Redesigning a nanobody against an RNA-binding protein

The target is an RNA-binding protein, possibly just one domain of it: MELVIKDRLYIPALLPKEGNFRQFNTKKEILRKIEITSEERECVGLKENQETKRIEWDTEKEVPLLIEFTSEEMNYLKQSFEKISDEQLPDDMWTVVEKIYNAIQDGKTE

The starting nanobody, numbered sequentially rather than by an antibody scheme: DVQLQASGGGSVQAGGSLRLSCVASQNLDDSQIVGWYRQVPGSQRERVALIFNGLIDDAGSVEGRFTISRDNAKNSIYLQMNNLKPEDSAVYYCRALYDDPYWGQGTQVTVSS

Structure prediction before any mutation:
């Protein structure tokens, strides 16, 4: 699947803070895979505006991350999103959830 | 359990300002989705502003008049409301998503014309 920087900022906020040791390790690997590297930060000029406290970057310079999650990682993401499915969140966050859900369904049909 | 204590509501004339505060009983970090919602009687709770991982999501209805911030060292979330209008009158609820959702008890904001 392809993730943009906005997706990679949203996903950590959608994951549980607690879990057993296996869930902790799965979460840690997901976070490692989606981490915005120092090179990427420099390329897109990722920074916090000190007056507005908003994170800013040049979306025209970003390159989507082509990523594969394992079946265990996809299962963890699915379970994490189900826990928050009743929350009133912005449509942009649900768009990220939908993107990942669609990738799960495509994997099952293959 | 997480407890959220909201404060700072009150009565103000149109064009005035208020600052809402919310103190959490457990540590906050940048990855948590936190923010403010509001509710007029008979309506669903409306998102006002959320902050997570340096991203801020403001409702269009507030037209940039409100500024959300957080101070993780104080376990606190703030909403600075400027140029208040009578349509901003509502009960304002802070919210934090740790693993389960938690709501503050609400604080009433009343804006007179």
């Amino acid at each position: 699947m392809e993730l943009v920087i906005k997706d990679r900022l949203y996903i950590p906020a959608l994951l549980p803070k607690e879990g057993n040791f296996r869930q902790f390790n799965t979460k840690k690997e997901i976070l490692r895979k989606i981490e915005i590297t120092s090179e990427e930060r420099e390329c897109v000029g990722l920074k916090e505006n000190q007056e507005t406290k908003r994170i800013e970057w040049d979306t025209e310079k970003e390159v989507p991350l082509l990523i594969e999650f394992t079946s265990e990682e996809m299962n963890y993401l699915k379970q994490s999103f189900e826990k928050i499915s009743d929350e009133q969140l912005p449509d942009d966050m649900w768009t990220v959830v939908e993107k990942i859900y669609n990738a799960i369904q495509d994997g099952k049909t293959e | 359990d997480v407890q959220l204590q909201a404060s700072g509501g009150g009565s103000v004339q149109a064009g005035g300002s208020l600052r809402l505060s919310c103190v959490a009983s457990q540590n906050l970090d940048d990855s948590q989705i936190v923010g403010w919602y509001r509710q007029v009687p008979g309506s669903q709770r409306e998102r006002v502003a959320l902050i997570f991982n340096g991203l801020i999501d403001d409702a269009g209805s507030v037209e940039g008049r409100f500024t959300i911030s957080r101070d993780n060292a104080k376990n606190s979330i703030y909403l600075q409301m400027n140029n208040l209008k009578p349509e901003d009158s509502a009960v304002y609820y802070c919210r934090a998503l740790y693993d389960d959702p938690y709501w503050g008890q609400g604080t009433q904001v009343t804006v007179s014309s």

Every structure and binding effect here is predicted; none comes from a measurement.

Problem: In the binder, Phe52 of CDR2 rests against target Tyr10, Ala13 and Met93. Asp99 of CDR3 touches target Pro16 and Lys17 and hydrogen-bonds to the backbone of Lys17 and Glu18. Do Phe52Ile and Asp99Gly hold the target more firmly?

Solution: No, less firmly, the prediction says, so the starting design remains the incumbent. Ile52 trades target Ala13 for Pro90, and Gly99 makes only glancing contact. Either change could be responsible.

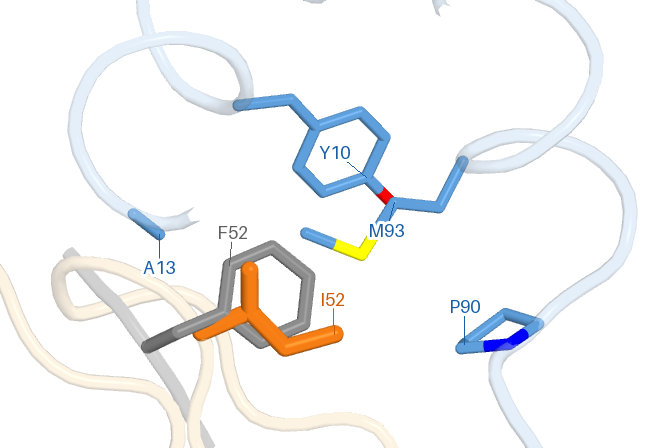
Phe52Ile near target Tyr10, Ala13, Pro90 and Met93, with the old side chain gray, the new one orange and target residues blue. Here and below, any dashes link polar atoms that lie close in one sampled model; the text goes by what most predictions agree on, which may be fewer bonds.

Problem: Binder Leu97, in CDR3, leans on target Ile84 and Glu87. Is Leu97Phe, together with Phe52Asn at the contact with target Tyr10, bad news for binding?

Solution: Yes, very bad news in the prediction, and both are dropped. No reliable pose emerges. A polar amide may suit the greasy patch around target Tyr10 poorly, though the bulkier Phe97 could also be at fault.

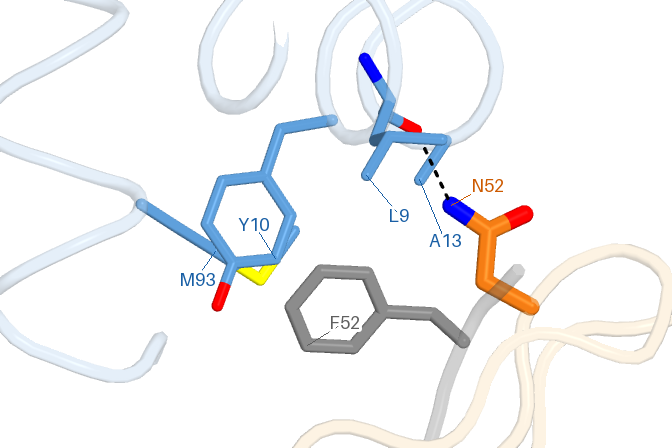
Phe52Asn beside target Leu9, Tyr10, Ala13 and Met93.

Problem: Binder Asp29, in CDR1, grazes target Lys17. What does Asp29Trp do to affinity, alongside Phe52Trp and Asp99Tyr at the contacts just described?

Solution: It reduces predicted affinity, and the incumbent stays. Trp29 still only grazes target Lys17, Trp52 keeps the phenylalanine's partners, and Tyr99 touches Lys17 without the old hydrogen bonds. The extra bulk seems to buy little.

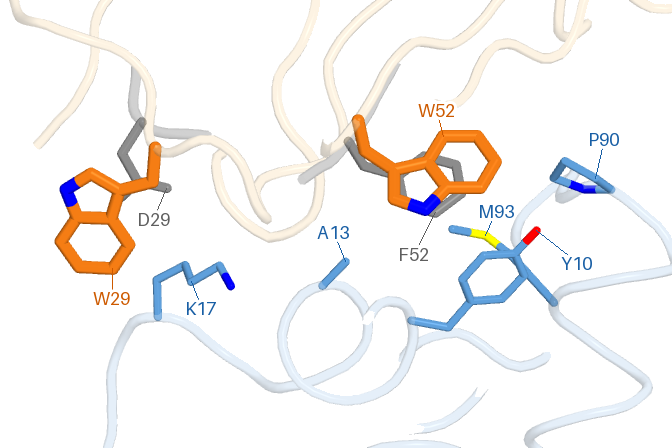
Phe52Trp and Asp29Trp among target Tyr10, Ala13, Lys17, Pro90 and Met93.

Problem: Binder Ser31, in CDR1, brushes target Ala13 and Lys17, while Asp99 bonds to the backbone nearby. Do Ser31Ala and Asp99Gly compromise binding?

Solution: Yes, they are predicted to, and neither is kept. Ala31 only skims target Lys17, Gly99 has no lasting contact, and binder Gly54 loses its backbone hydrogen bond to target Ile55. The blame cannot be divided from this round.

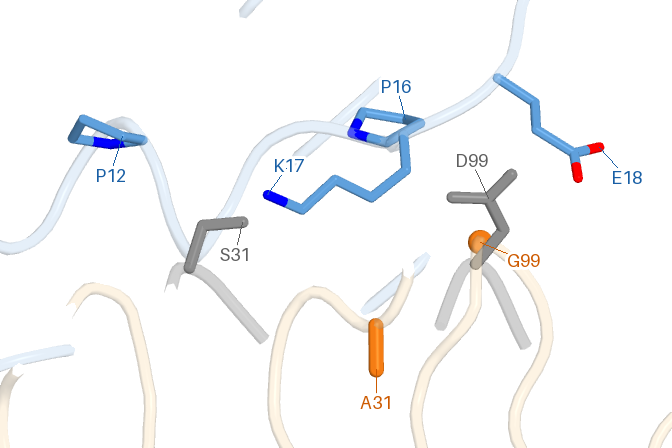
Asp99Gly and Ser31Ala near target Pro12, Pro16, Lys17 and Glu18.

Problem: For all its hydrogen bonds, binder Asp99 sits close to another negative charge, target Glu18. I'm curious: does Asp99Asn alone give a firmer grip?

Solution: Yes, the modelled grip is firmer, and this becomes the incumbent. Asn99 makes no consistent target contact, so relief from repulsion is a plausible reason, although binder Asp1 now approaches Glu18. Glycine and tyrosine also removed the charge, but their accompanying changes may have masked any benefit.

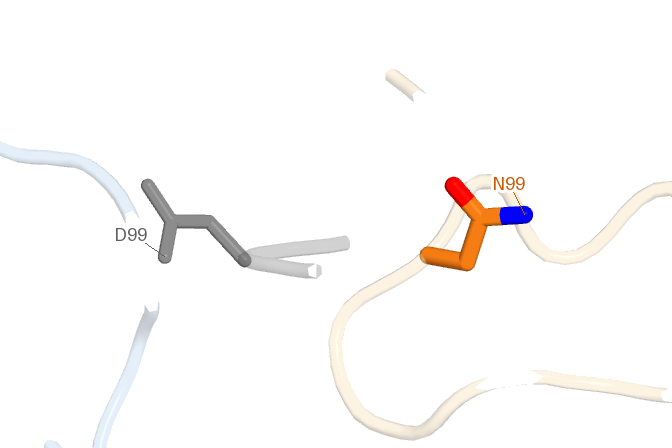
Asp99Asn, with the old binder laid onto the new pose and no target residue close enough to draw.

Problem: In the incumbent's CDR3, Arg95 forms a salt bridge with target Glu87. Tyr98 nestles among target Leu14, Leu15, Pro16, Lys83 and Ile84, hydrogen-bonding to the backbone of Leu14 and Ser80. Do Arg95Gly and Tyr98Asn spell trouble?

Solution: Yes, serious trouble for predicted binding, so the incumbent stands. Gly95 loses touch with the target, Asn98 reaches only Lys17, and binder Leu97 loses its contacts too. Giving up both a charge pair and a well-surrounded ring probably loosens the loop's hold.

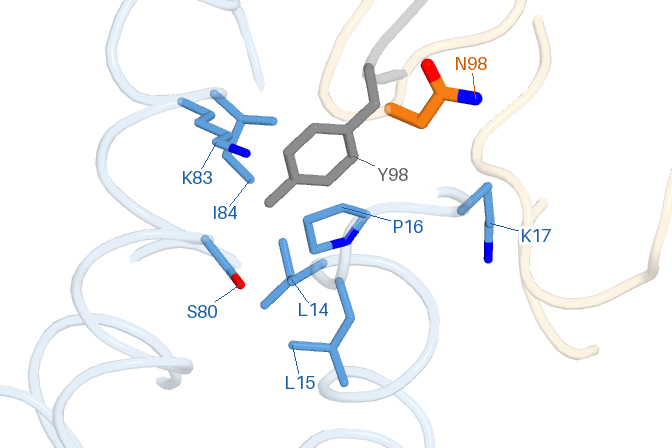
Tyr98Asn among target Leu14, Leu15, Pro16, Lys17, Ser80, Lys83 and Ile84.

Problem: In the binder's CDR2, Leu55 touches target Tyr10 and Ile55, and Asp57 lies against target Pro90. What do Leu55Ile and Asp57His do to affinity?

Solution: They raise it in the prediction, and both join the incumbent. The binder's new Ile55 adds target Trp57 to its partners. His57 hydrogen-bonds to target Tyr10 and Asp92 and touches Pro90, Asp92 and Met93. Histidine likely suits this acidic neighborhood better than aspartate, but neither change is tested alone.

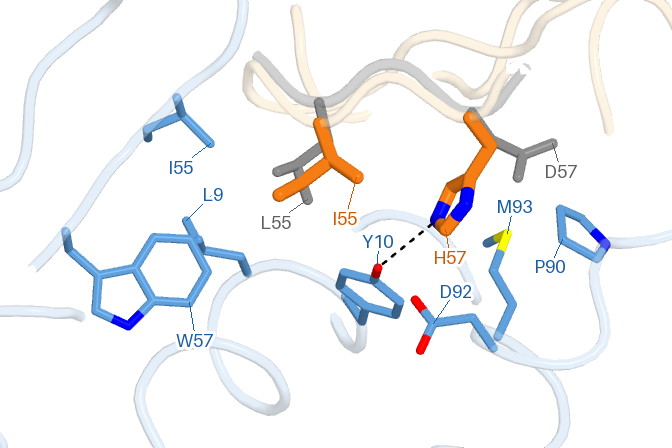
Leu55Ile and Asp57His with target Leu9, Tyr10, Ile55, Trp57, Pro90, Asp92 and Met93.

Problem: Binder Phe52 still sits against target Tyr10, Ala13 and Met93. Does Phe52Val, on its own, compromise binding?

Solution: Yes, severely, by prediction, and phenylalanine stays. Val52 no longer reaches target Ala13, and binder Ile33, Ile55 and His57 each lose contact with part of the target. Valine is hydrophobic too, so the ring's size and shape probably matter.

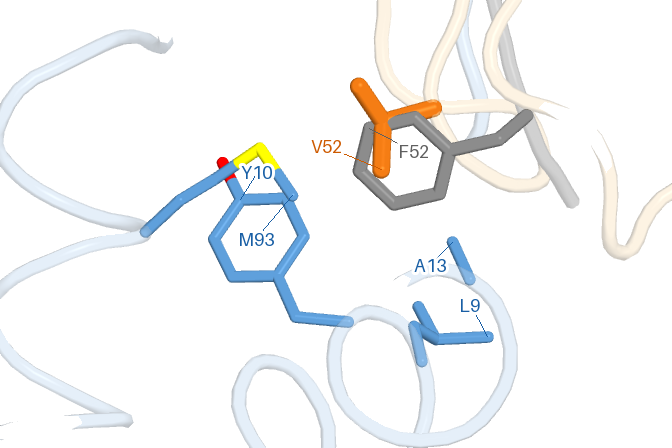
Phe52Val beside target Leu9, Tyr10, Ala13 and Met93.

Problem: Binder Gln32, in CDR1, touches target Lys17. Does the target sit more firmly with Gln32Trp, plus Phe52Ile and Tyr98Leu replacing the rings beside target Tyr10 and Leu14?

Solution: No, it is expected to sit less firmly, and the incumbent holds. Trp32 hardly meets target Lys17, Ile52 again swaps Ala13 for Pro90, and Leu98 touches only Lys17. The lost rings may explain this, leaving the effect of Trp32 unknown.

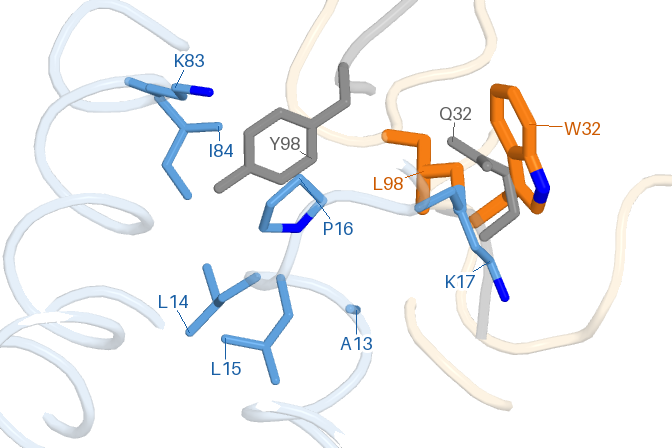
Tyr98Leu and Gln32Trp near target Ala13, Leu14, Leu15, Pro16, Lys17, Lys83 and Ile84.

Problem: Binder Gly54, in CDR2, shares a backbone hydrogen bond with target Ile55. Is Gly54Asp bad news when joined by Phe52Tyr and Tyr98Gly at those same ring sites?

Solution: Yes, predicted binding is far worse, and all are discarded. There is no trustworthy pose to inspect. Aspartate could strain a backbone shape that glycine allows, a hydroxyl could crowd position 52, and Gly98 gives up a whole side chain.

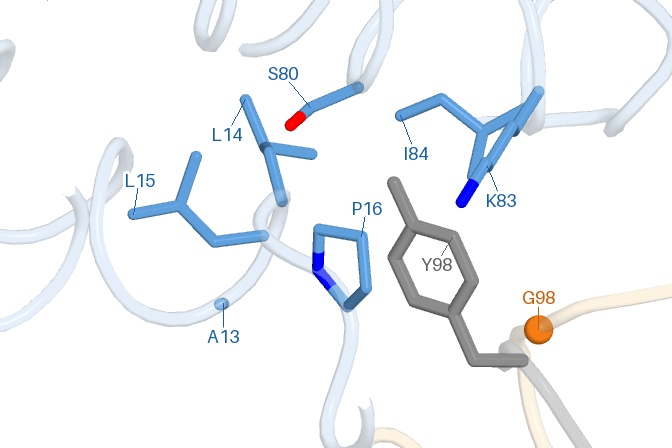
Tyr98Gly among target Ala13, Leu14, Leu15, Pro16, Ser80, Lys83 and Ile84.

Problem: Binder Ser31 now touches target Pro12 and hydrogen-bonds to Lys17. Binder Ile33 shares target Ala13 and Met93 with Phe52. What do Ser31Ala, Ile33Leu and Phe52Leu do to affinity?

Solution: They reduce predicted affinity sharply, so nothing carries forward. The pose shifts: Leu33 moves to target Glu87, Leu52 trades Tyr10 for Leu89, and Ala31 only brushes Lys17. Together, these modest changes seem to spoil the fit against the target's helices.

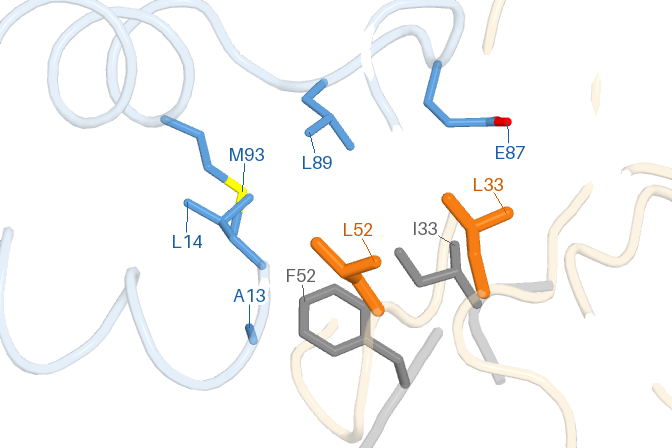
Phe52Leu and Ile33Leu near target Ala13, Leu14, Glu87, Leu89 and Met93, with the old binder laid onto the new pose.

Problem: Does Phe52Leu by itself, at the contact with target Tyr10, Ala13 and Met93, compromise binding?

Solution: Yes, the computed loss is large, and the incumbent stays. Leu52 touches the same target residues, so its partners alone don't explain the result. Binder His57 does lose contact with target Asp92 and Met93, hinting that the flat ring helps seat its neighbors.

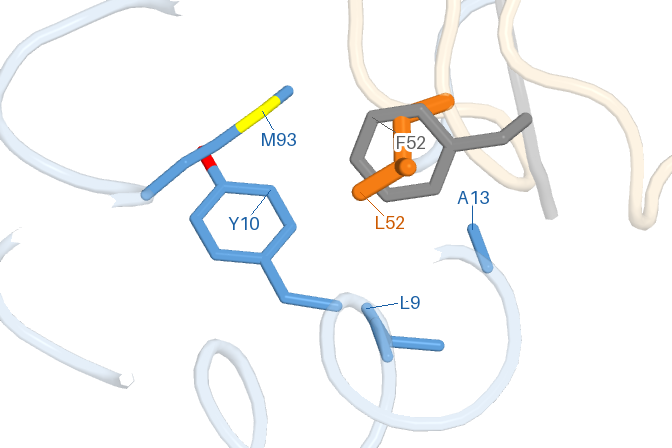
Phe52Leu beside target Leu9, Tyr10, Ala13 and Met93.

Problem: And does Ser31Ala alone, where the binder's serine meets target Pro12 and Lys17, leave the target more firmly bound?

Solution: No, less firmly in the model, so serine is retained. Ala31 cannot make the side-chain hydrogen bond, and binder Ile33 slips from target Ala13 and Met93 to Leu89. The hydroxyl may help position CDR1, and its loss could have contributed to the earlier Ser31Ala results.

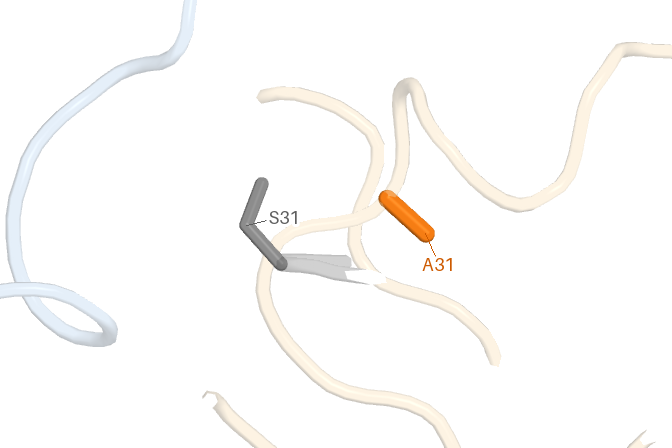
Ser31Ala, with the old binder laid onto the new pose and no target residue near enough to show.

Problem: Binder Leu50, in CDR2, rests on target Pro90, and Leu97 on target Ile84 and Glu87. Are Leu50Arg and Leu97Ser bad news?

Solution: Yes, very bad for predicted binding, and both leucines stay. The model finds no convincing pose. Putting charged and polar groups at hydrophobic contacts is the likely problem, though either change might account for it.

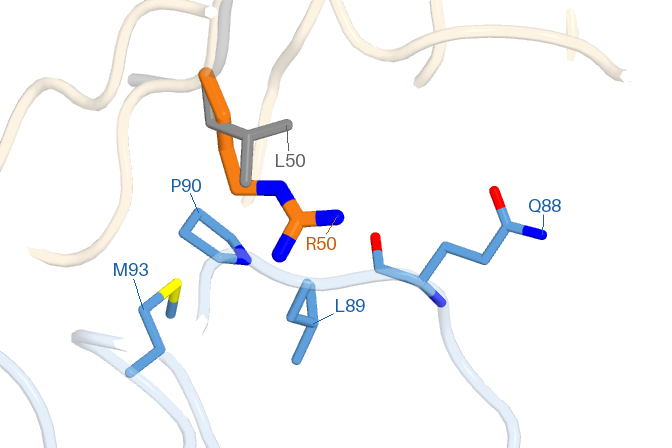
Leu50Arg near target Gln88, Leu89, Pro90 and Met93, with the variant laid onto the earlier design's pose.

Problem: Binder Gln32 touches target Lys17, Ile33 touches target Ala13 and Met93, and Asp58 in CDR2 forms a salt bridge with target Arg54. What do Gln32Trp, Ile33Pro and Asp58Tyr do to affinity?

Solution: They raise predicted affinity, making a new incumbent. Trp32 lies against target Lys17, Pro33 against Ala13 and Tyr58 against Arg54, while the binder's framework Glu63 takes over the salt bridge. Aromatic rings pair well with long, positively charged side chains, and proline may stiffen CDR1, but the credit belongs to the set.

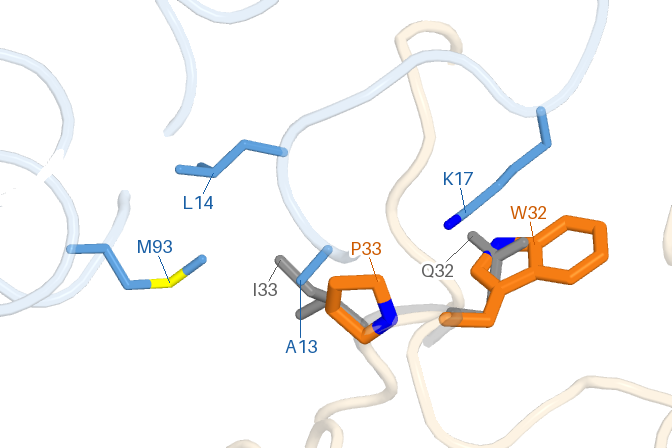
Ile33Pro and Gln32Trp near target Ala13, Leu14, Lys17 and Met93.

Problem: Binder Pro33 and Phe52 both meet target Ala13. Do Pro33Asn and Phe52Leu compromise binding?

Solution: Yes, heavily, according to the prediction, and neither is adopted. No dependable pose is found. Phe52Leu was already costly alone, so this says little about Asn33.

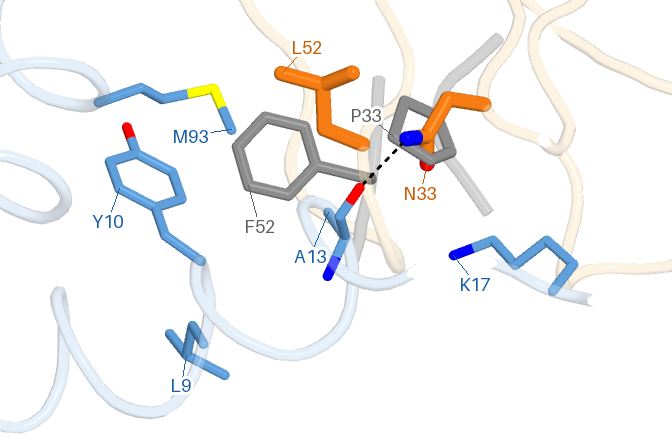
Phe52Leu and Pro33Asn near target Leu9, Tyr10, Ala13, Lys17 and Met93.

Problem: Binder Ile56, in CDR2, lies along target Lys53 and Arg54, its backbone hydrogen-bonded to Arg54. Does Ile56Trp make for a firmer hold?

Solution: No, the predicted hold is much weaker, and isoleucine stays. Trp56 touches the same residues, but the backbone bond disappears, as does the salt bridge from binder Glu63 to target Arg54. The large ring probably disturbs the close fit along this target strand.

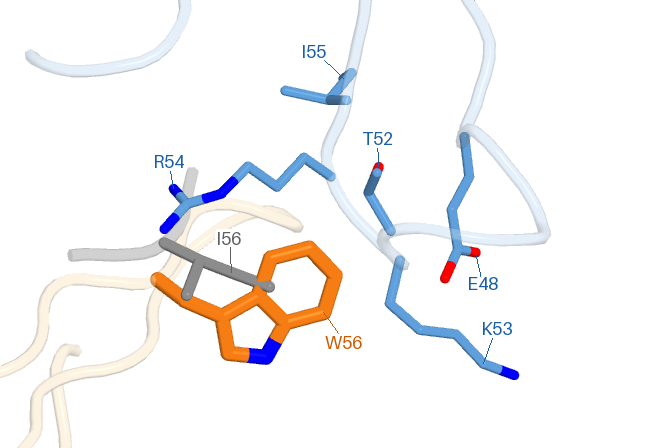
Ile56Trp beside target Glu48, Thr52, Lys53, Arg54 and Ile55.

Problem: Binder Asn53, in CDR2, hydrogen-bonds to the backbone of target Leu9. Is Asn53Tyr bad news for binding?

Solution: Yes, the prediction is worse, and asparagine stays. Tyr53 loses the bond and only skims target Leu9 and Pro12, apparently too little to replace a well-placed amide.

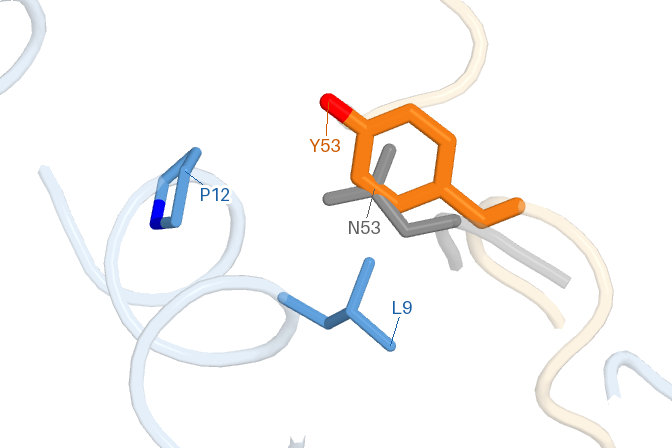
Asn53Tyr beside target Leu9 and Pro12.

The best design is the last incumbent, carrying Gln32Trp, Ile33Pro, Leu55Ile, Asp57His, Asp58Tyr and Asp99Asn. It is predicted to bind far better than the start, with a confidently modelled interface: DVQLQASGGGSVQAGGSLRLSCVASQNLDDSWPVGWYRQVPGSQRERVALIFNGIIHYAGSVEGRFTISRDNAKNSIYLQMNNLKPEDSAVYYCRALYNDPYWGQGTQVTVSS

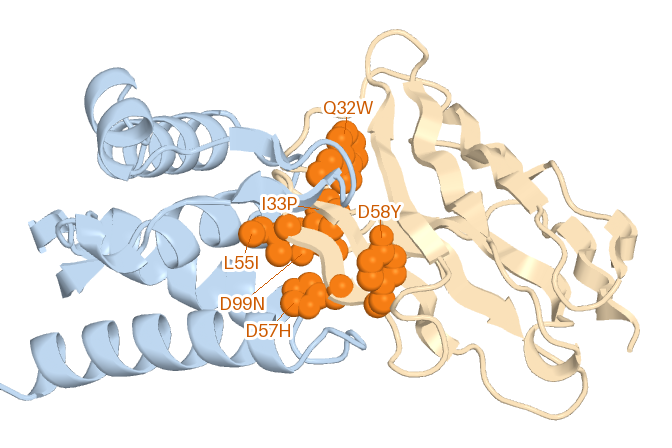
The whole final complex, with the target pale blue, the binder pale orange and side chains that differ from the start as orange spheres.

So what does this target want? The predictions favor an interface built around CDR2, with phenylalanine at binder position 52 against target Tyr10, Ala13 and Met93. They favor Asn53 bonding to the backbone of target Leu9, and Gly54 and Ile56 making backbone bonds to the target strand at Ile55 and Arg54. In CDR1, they prefer the small hydroxyl of Ser31 near target Lys17.

Other preferences rest on grouped changes and are less certain. The binder's hydrophobic Ile55 suits target Tyr10 and Trp57, His57 suits Asp92, and Pro33 fits against Ala13. The rings of binder Trp32 and Tyr58 meet target Lys17 and Arg54. Binder Leu50, Leu97 and Tyr98 are worth keeping for their packing, and Arg95 for its salt bridge to target Glu87.

On the binder, the predictions argue against smaller aliphatic side chains at 52, bulky rings at 53 and 56, and alanine at 31. At 99, near target Glu18, they favor neutral asparagine over negatively charged aspartate.